The target was the iron transporter FeoA.

Target sequence: MPNNVCLLSDLTPGDSAIITSISEEAPDAVRRRLNDLGFAPGTPITMTRRAPMGDPSMFRLRDYNICLRKSEAQQLHVTTPTSP

Starting antibody Fv, with VH and VL each numbered sequentially: VH: DVQLQESGPSLVKPSQTLSLTCSVTGDSISDNVWSWIRKFPGNRLEYMGYVFWNGKTYYNPSLKSRISITRDTSKNQYYLDLNSVTTEDTATYYCANHPFDYWGQGTLVTVSA VL: DIVLTQSPATLSVTPGNSVSLSCRASQSVIKNLHWYQQKSHESPRLLIKYASTLESGIPSRFSGSGSGTDFTLSINSVETEDFGMYFCQQLLVFPYTFGGGTKLEIK

Backbone model:
């Protein structure tokens, strides 16, 4: 994977990224749910906050916010730009 | 139904700052990711940078320290400032949305003494 | 930066025939590649998203294929309105670079 590509679960509050793929190893039910919620390649996303115990994390998509557990978020590859 | 339109000067002198405005209708600046792209003479396209809905900006390293992208959400506009221009910055400048299905019509900016 | 090499630089075709345009990346972009058409004095028009997804409103004679480093835009039965420049763009590694373009012209 390119250096700018990481897992959605690696983001911290305030980070912005664009989804590149769902892991080939993701369980079918998780893959289907992530697709249904709009976590598809090309989707812009920001990580907004993490629960006090460190899981789940809240993410903003264009149309809504949603919480994902680390086990779900780790199935998503994202690209993060390097900014000046 | 999204529309973008660039506006600004068509001629800028070397060493000055090139400043452009993108006016957006049909979508809110606060609800998307917004980009600046330019096309040089000879058909070479360059992605300049973008701003996310939370206000964070990301710039092409080839332009860092010279480029600034800002926005005014109350006017539903975003802006490009490119400092210290040279004749090599002569290009047609475009604004575009994510996922690049809507582009402005483009504005030619010539940098000449 | 990821370099995208488009070939051929110019492609001459008689309307009604089919063509394929190539875009090769210097490293894998997975499926993070868009195709655009640009006619003289117009802005780019998005044709294909993420290697193979046809953009809404684009005629079905356009299609895209490939993954990794080798990508193809195909135009089945070229029409006179299709002449112009075609560009690919990668969207995996910022900055999101473009290919040098292929000019499609009437034979």
């Amino acid at each position: 994977m390119p250096n700018n590509v990481c897992l959605l679960s690696d983001l911290t509050p305030g980070d912005s990224a664009i989804i590149t793929s769902i892991s080939e190893e993701a369980p079918d039910a998780v893959r289907r749910r992530l697709n249904d919620l709009g976590f598809a390649p090309g989707t812009p996303i920001t990580m907004t906050r993490r629960a006090p115990m460190g899981d789940p994390s809240m993410f903003r998509l264009r149309d809504y916010n949603i919480c994902l557990r680390k086990s779900e978020a780790q199935q998503l590859h994202v690209t993060t730009p390097t900014s000046p | 139904d999204v529309q973008l339109q660039e506006s600004g000067p068509s001629l800028v002198k070397p060493s000055q700052t090139l400043s452009l405005t993108c006016s957006v209708t049909g979508d809110s600046i606060s609800d998307n990711v917004w980009s600046w792209i330019r096309k040089f003479p000879g058909n070479r396209l360059e992605y300049m940078g973008y701003v996310f809905w939370n206000g964070k900006t990301y710039y092409n390293p080839s332009l860092k320290s010279r480029i600034s992208i800002t926005r005014d959400t109350s006017k539903n506009q975003y802006y490009l400032d490119l400092n210290s221009v040279t004749t090599e910055d002569t290009a047609t400048y475009y604004c575009a949305n994510h996922p690049f299905d809507y582009w402005g019509q483009g504005t030619l900016v010539t940098v000449s003494a | 930066d990821i370099v995208l090499t488009q070939s051929p630089a110019t492609l001459s075709v008689t309307p009604g025939n089919s063509v394929s345009l190539s875009c090769r990346a210097s490293q894998s972009v997975i499926k993070n590649l868009h195709w655009y058409q640009q006619k003289s004095h117009e802005s780019p028009r998005l044709l294909i998203k993420y290697a193979s997804t046809l953009e809404s409103g684009i005629p079905s004679r356009f299609s895209g294929s490939g993954s990794g480093t080798d990508f193809t835009l195909s135009i089945n039965s070229v029409e006179t309105e299709d002449f112009g420049m075609y560009f690919c763009q990668q969207l995996l590694v910022f900055p999101y670079t473009f290919g040098g373009g292929t000019k499609l012209e009437i034979k």

All structures and changes in binding described here were predicted by computer, and none was measured in the lab.

The first trial applied VL Y96F, which was predicted to be neutral for binding. This tyrosine in CDR-L3 had only grazed target I18 and T79, and phenylalanine, the same ring without the hydroxyl, made no lasting contact. The hydroxyl apparently contributed little. The starting design remained the parent sequence, the one on which the next mutation was made.

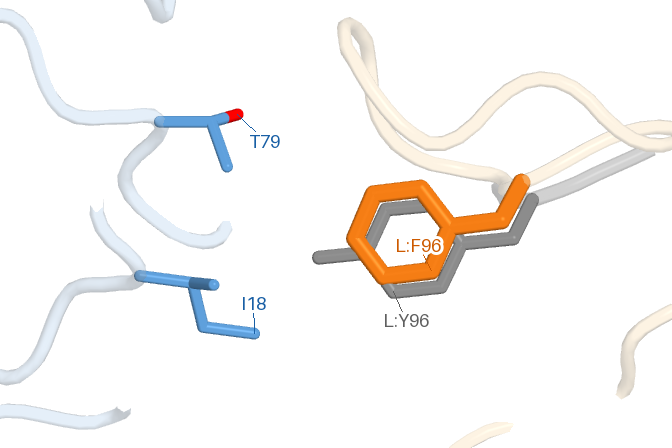
VL Y96F beside target I18 and T79, with the old side chain gray, the new one orange and the target's residues blue. Dashes in these pictures mark polar contacts in a single prediction; the text follows the consensus of the predictions, so the two can differ.

Relative to the parent sequence, VH N32K in trial 2 made a poorer predicted binder. The asparagine in CDR-H1 had lightly brushed target R62, whereas lysine lay against it, bringing like charges together. The backbone hydrogen bonds from VH S30 to target R60 and from VH D31 to target R62 also disappeared. Repulsion may have unsettled the loop, and the mutation was dropped.

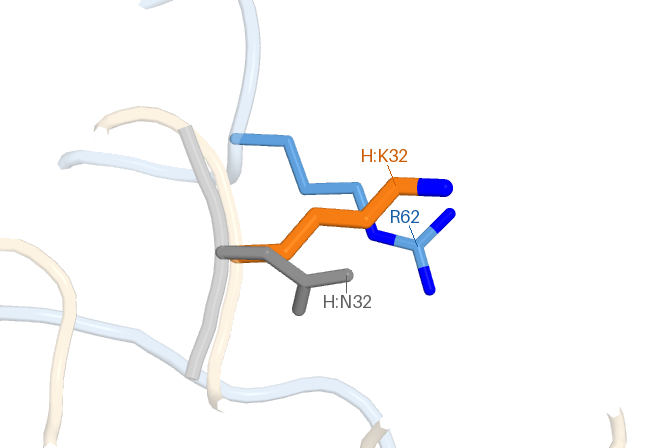
VH N32K beside target R62.

Following VH D31E and VH Y58Q in trial 3, the antibody was expected to bind about as strongly as before. The longer glutamate kept the backbone hydrogen bond to target R62 but lost the salt bridge with target R60. In CDR-H2, glutamine exchanged the tyrosine's packing against target P81 for a hydrogen bond to target T82. Contacts also shifted elsewhere: VL N32 gained a hydrogen bond to the backbone of target T20, while VL L92 lost its bond to target T79. Gains and losses may have cancelled, and neither mutation was kept.

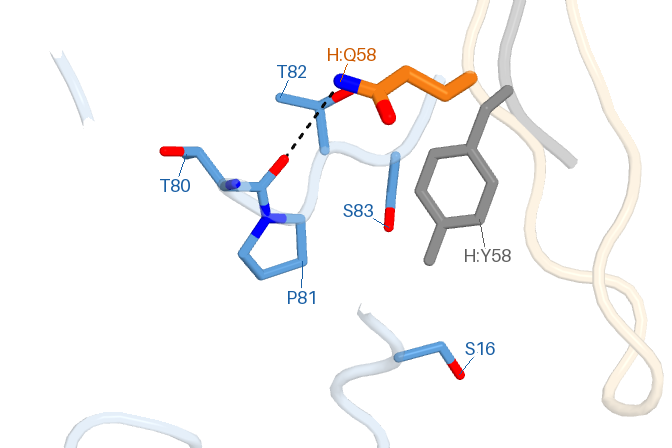
VH Y58Q with target S16 and T80 through S83.

Trial 4 paired VH F52D with VH W53G, and the prediction was for far looser binding. In the parent sequence, these CDR-H2 rings covered a broad patch. VH F52 rested on target S16, A17 and P44, while VH W53 spanned target P44, I45 and R60 through R62 and hydrogen-bonded to target T46. The variant could not be placed reliably on the target. A small charged residue and a glycine presumably could not replace so much aromatic surface, though their separate costs were unknown. Both were discarded.

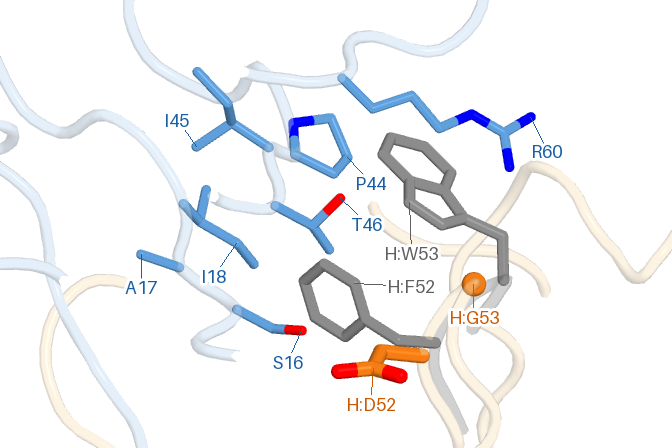
VH F52D and W53G laid onto the parent's pose, near target S16, A17, P44, I45, T46 and R60.

Applied alone in trial 5, VH D31Y was predicted to be detrimental to binding. Tyrosine preserved the backbone hydrogen bond to target R62 and added packing against that residue, but a neutral ring could not keep the aspartate's salt bridge with target R60. Since trial 3 had lost the same bridge without a net penalty, the ring's bulk or the missing negative charge may have mattered more than that particular pairing. The aspartate stayed.

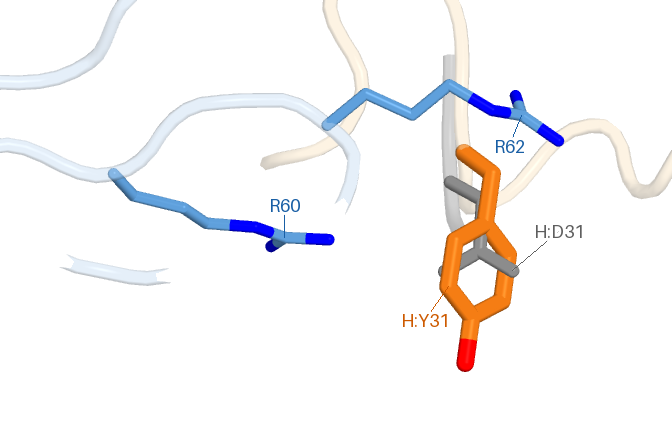
VH D31Y with target R60 and R62.

Compared with the parent sequence, VH W53Y and VL N32M in trial 6 made a better predicted binder. Tyrosine retained most of the tryptophan's packing, against target P44, I45, R60 and R62, and replaced the hydrogen bond to target T46 with bonds to the backbone of target P44 and R62. A hydroxyl can both donate and accept hydrogen bonds, which may suit this exposed backbone. In CDR-L1, methionine lay against target T20 as asparagine had.

Elsewhere, VH Y50 reached target I18 and VH D31 came close to the like-charged target D63, while VH D31, N54 and H98 lost hydrogen bonds. Neither mutation could be credited alone, and both entered the parent sequence.

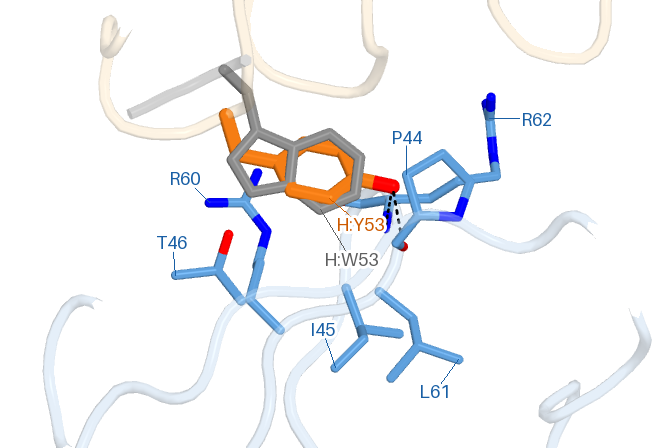
VH W53Y among target P44, I45, T46, R60, L61 and R62.

After VH F52W in trial 7, the antibody was predicted to bind more strongly. The phenylalanine had by then been touching target S16, I18, P44 and P81. Tryptophan kept all of these and extended to target A17 and I45, so its larger ring probably filled this mostly nonpolar surface more completely. VH Y50 lost its contact with target I18, and VL L92 gained packing against target T79. As the only mutation, VH F52W accounted for the gain, and it was carried forward.

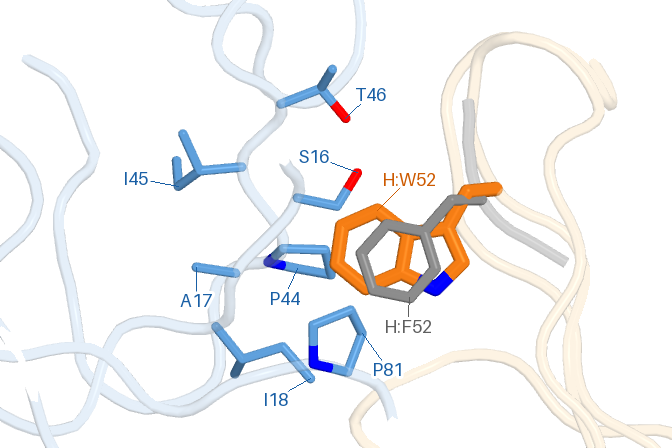
VH F52W among target S16, A17, I18, P44, I45, T46 and P81.

Trial 8 introduced VH Y58S, which was flagged as much looser in predicted binding. The tyrosine had lain against P81 and T82 in the target's C-terminal loop, and with serine no dependable binding arrangement emerged. Glutamine had been tolerated here in trial 3, although in another background and with a second mutation, so serine may simply have been too short to reach the loop. The parent sequence was unchanged.

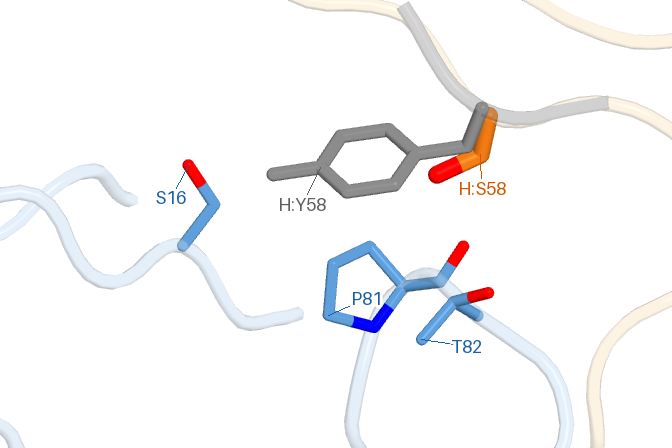
VH Y58S superimposed on the parent's pose, with target S16, P81 and T82.

Applied together in trial 9, VH W52F and VL M32A were predicted to be highly detrimental to binding. Phenylalanine gave up target A17 and I45, and alanine no longer held contact with target T20. Other VL contacts went too, including the hydrogen bond from VL Y50 to the backbone of target P41. Undoing trial 7 explained part of the loss, but the larger size of this drop suggested that shortening VL M32 also hurt. Neither mutation was retained.

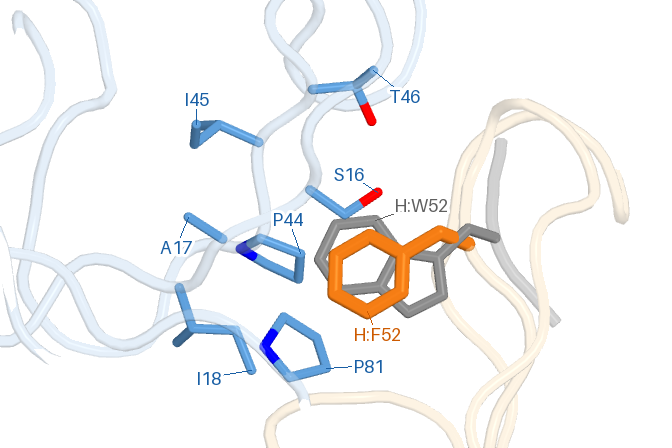
VH W52F with target S16 through I18, P44 through T46, and P81.

Relative to the parent sequence, VH V33A and VL I30L in trial 10 gave a far poorer predicted binder. The valine in CDR-H1 had touched target P44, and the isoleucine in CDR-L1 had touched target P2. Both replacements were nonpolar, but alanine is smaller and leucine branches at a different carbon, so either could have spoiled a close fit. The modelled complex was too uncertain to show which, and the pair was set aside.

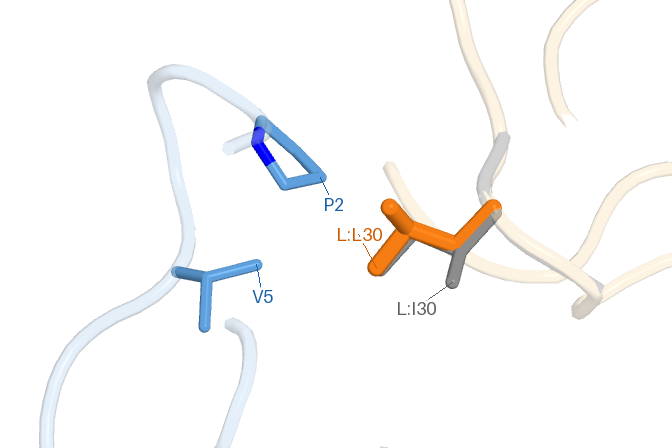
VL I30L laid onto the parent's pose, beside target P2 and V5.

Following VH W52S and VH Y58D in trial 11, the antibody was expected to bind much more weakly. Both original rings had contacted target P81, and the tryptophan had also covered the target strands around I18 and I45. No reliable placement was found for the variant. Small polar side chains probably left these surfaces uncovered, in keeping with trials 4 and 8, and both rings stayed in the parent sequence.

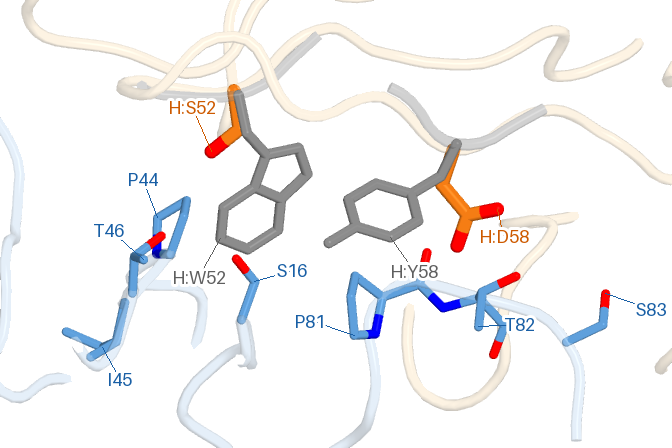
VH W52S and Y58D overlaid on the parent's pose, near target S16, P44, I45, P81 and T82.

Trial 12 combined VH W52I with VH H98Y, and predicted binding was far looser. Isoleucine is hydrophobic but lacks the broad, flat face of tryptophan. The histidine in CDR-H3 had sat against target I18 and P44, which VH W52 also touched, so both mutations altered the same patch. Without a trustworthy structure, lost packing could not be distinguished from crowding by the larger tyrosine. Both were dropped.

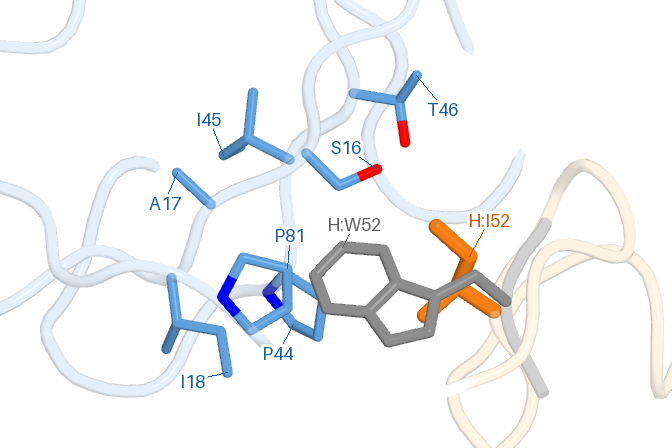
VH W52I placed on the parent's pose, among target S16, A17, I18, P44, I45 and P81.

In trial 13, applying VH D31E and VH W52K was predicted to harm binding severely. The aspartate had paired with target R60 while lying close to target D63, and the variant's own contacts could not be established. Because VH D31E had been tolerated in trial 3, suspicion fell mainly on the lysine, a flexible, charged replacement for a ring on a largely nonpolar patch. This trial did not isolate it, however, and neither mutation was kept.

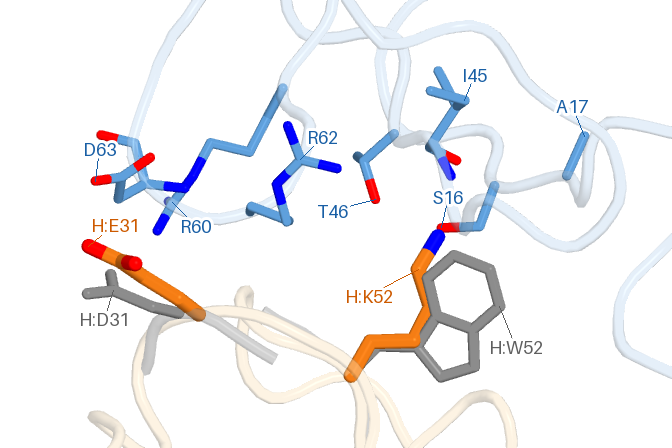
VH D31E and W52K laid onto the parent's pose, with target S16, A17, I45, R60, R62 and D63.

Against the parent sequence, VH H98Y and VL I30G in trial 14 made a much poorer predicted binder. Glycine removed the side chain that had met target P2, and tyrosine again replaced the histidine beside target I18 and P44. The variant had no well-defined position on the target and was discarded. VH H98 and VL I30 had now each been changed in two large losses, but never alone, so their importance remained an inference.

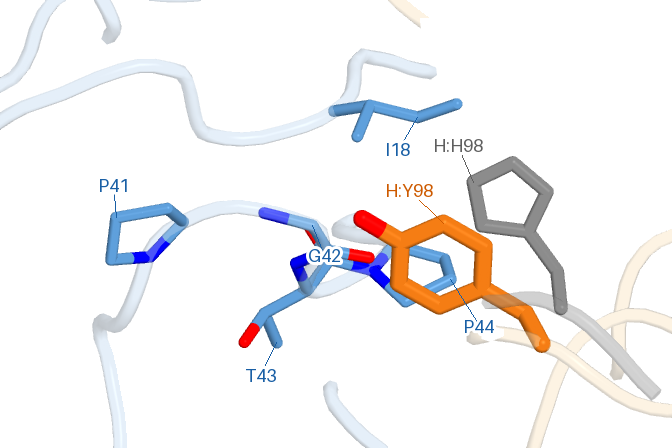
VH H98Y superimposed on the parent's pose, near target I18 and P41 through P44.

With VH S30E and VL F94S in trial 15, the antibody was computed to bind far more weakly. VH S30 had made a backbone hydrogen bond to target R60. VL F94, in CDR-L3, had rested on target P81 and T82 and made a backbone hydrogen bond to target S83. Losing a ring against proline was a plausible cause, though the longer, charged glutamate might also have disturbed CDR-H1. No credible complex was available to decide, and the parent sequence stood.

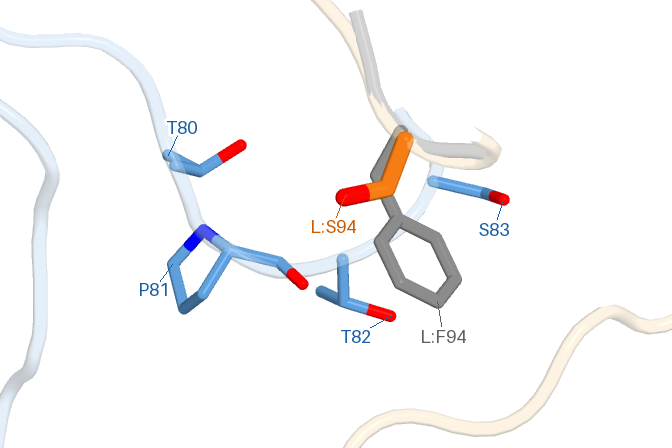
VL F94S overlaid on the parent's pose, beside target T80 through S83.

Trial 16 brought in VH D27S and VL Y50F, and the prediction was for tighter binding. VH D27 in CDR-H1 had formed a salt bridge with target R62 in the starting design, but it no longer made a stable contact, and neither did serine. In CDR-L2, phenylalanine kept the tyrosine's packing against target P41 and G42 while losing the hydrogen bond to the backbone of target P41. VH P99 newly touched target G42. Removing the hydroxyl may have let the surfaces settle closer, but the contacts did not clearly explain the gain. Both mutations joined the parent sequence.

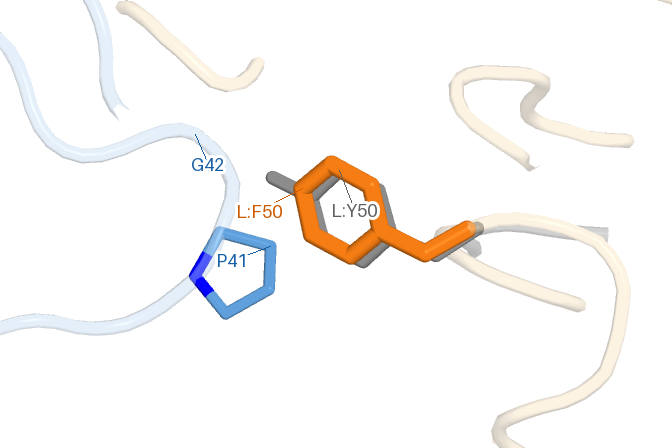
VL Y50F beside target P41 and G42.

Applied to that parent in trial 17, VH Y53W and VL F94L were predicted to be strongly detrimental to binding. Tryptophan regained its hydrogen bond to target T46 but lost the tyrosine's bonds to the backbone of target P44 and R62. Leucine held on to target P81 while losing target T82 and S83, and nearby VH Y58 and VL V93 lost target P81 and P84, respectively. New hydrogen bonds from VH W52 and H98 did not compensate. A poorer fit along the target's C-terminal loop may have contributed, but the two effects were not separated, and both mutations were dropped.

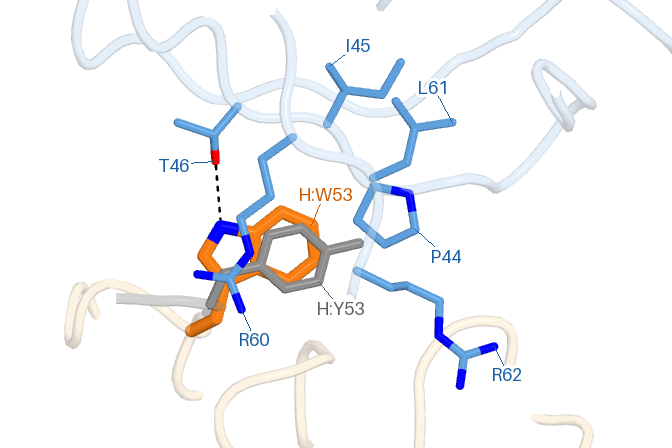
VH Y53W among target P44 through T46 and R60 through R62.

Relative to the parent sequence, VH V33F in trial 18 produced a far poorer predicted binder. Valine had fitted against target P44, a residue also surrounded by VH W52, Y53 and H98. The variant could not be positioned with confidence, but a phenyl ring probably overcrowded this spot. Together with the less conclusive alanine result in trial 10, this suggested a space suited to valine, which was retained.

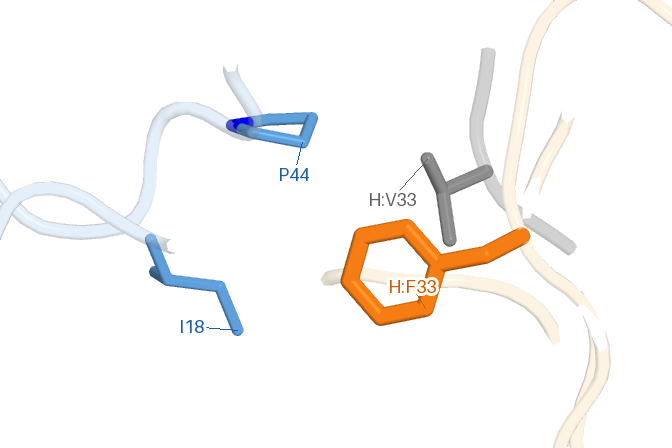
VH V33F laid onto the parent's pose, beside target I18 and P44.

The best design overall came from trial 16 and carried VH D27S, F52W and W53Y with VL N32M and Y50F. It was predicted to bind far better than the starting design, and its interface was modelled with confidence.

Final sequence: VH: DVQLQESGPSLVKPSQTLSLTCSVTGSSISDNVWSWIRKFPGNRLEYMGYVWYNGKTYYNPSLKSRISITRDTSKNQYYLDLNSVTTEDTATYYCANHPFDYWGQGTLVTVSA VL: DIVLTQSPATLSVTPGNSVSLSCRASQSVIKMLHWYQQKSHESPRLLIKFASTLESGIPSRFSGSGSGTDFTLSINSVETEDFGMYFCQQLLVFPYTFGGGTKLEIK

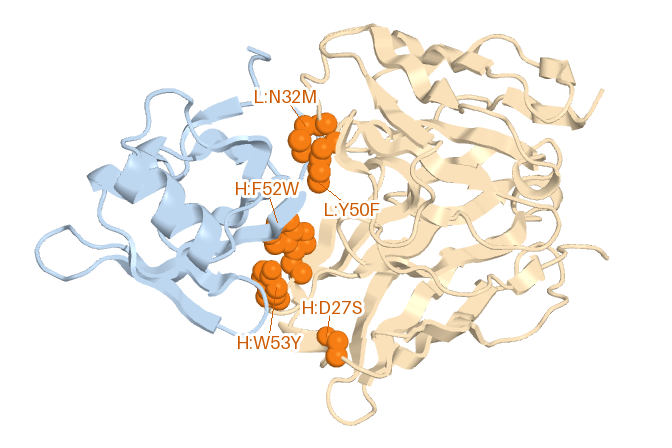
The whole final complex, with the target pale blue, the binder pale orange and the side chains that differ from the start as orange spheres.

Taken together, the predictions favored an aromatic core over the target surface around I18 and P44. The clearest evidence was for tryptophan at VH 52, which reached across target S16 through I18, P44, I45 and P81. Beside it, the favored design had tyrosine at VH 53 bonding to the target backbone, a compact valine at VH 33 and histidine at VH 98, although positions 53 and 98 were only tested in pairs. Along the target's C-terminal loop, the predictions favored VH Y58 and, less certainly, VL F94 against target P81 and T82, with VL L92 and V93 alongside.

Around that core, they favored an acidic residue at VH 31 near target R60 and R62. The best design also placed nonpolar side chains at VL 30, 32 and 50, against target P2, T20 and P41, respectively. The changes to avoid were a positive charge at VH 32, a bulky ring at VH 31 or 33, a very short side chain at VH 58, and combinations that removed the aromatic ring from VH 52 or VL 94.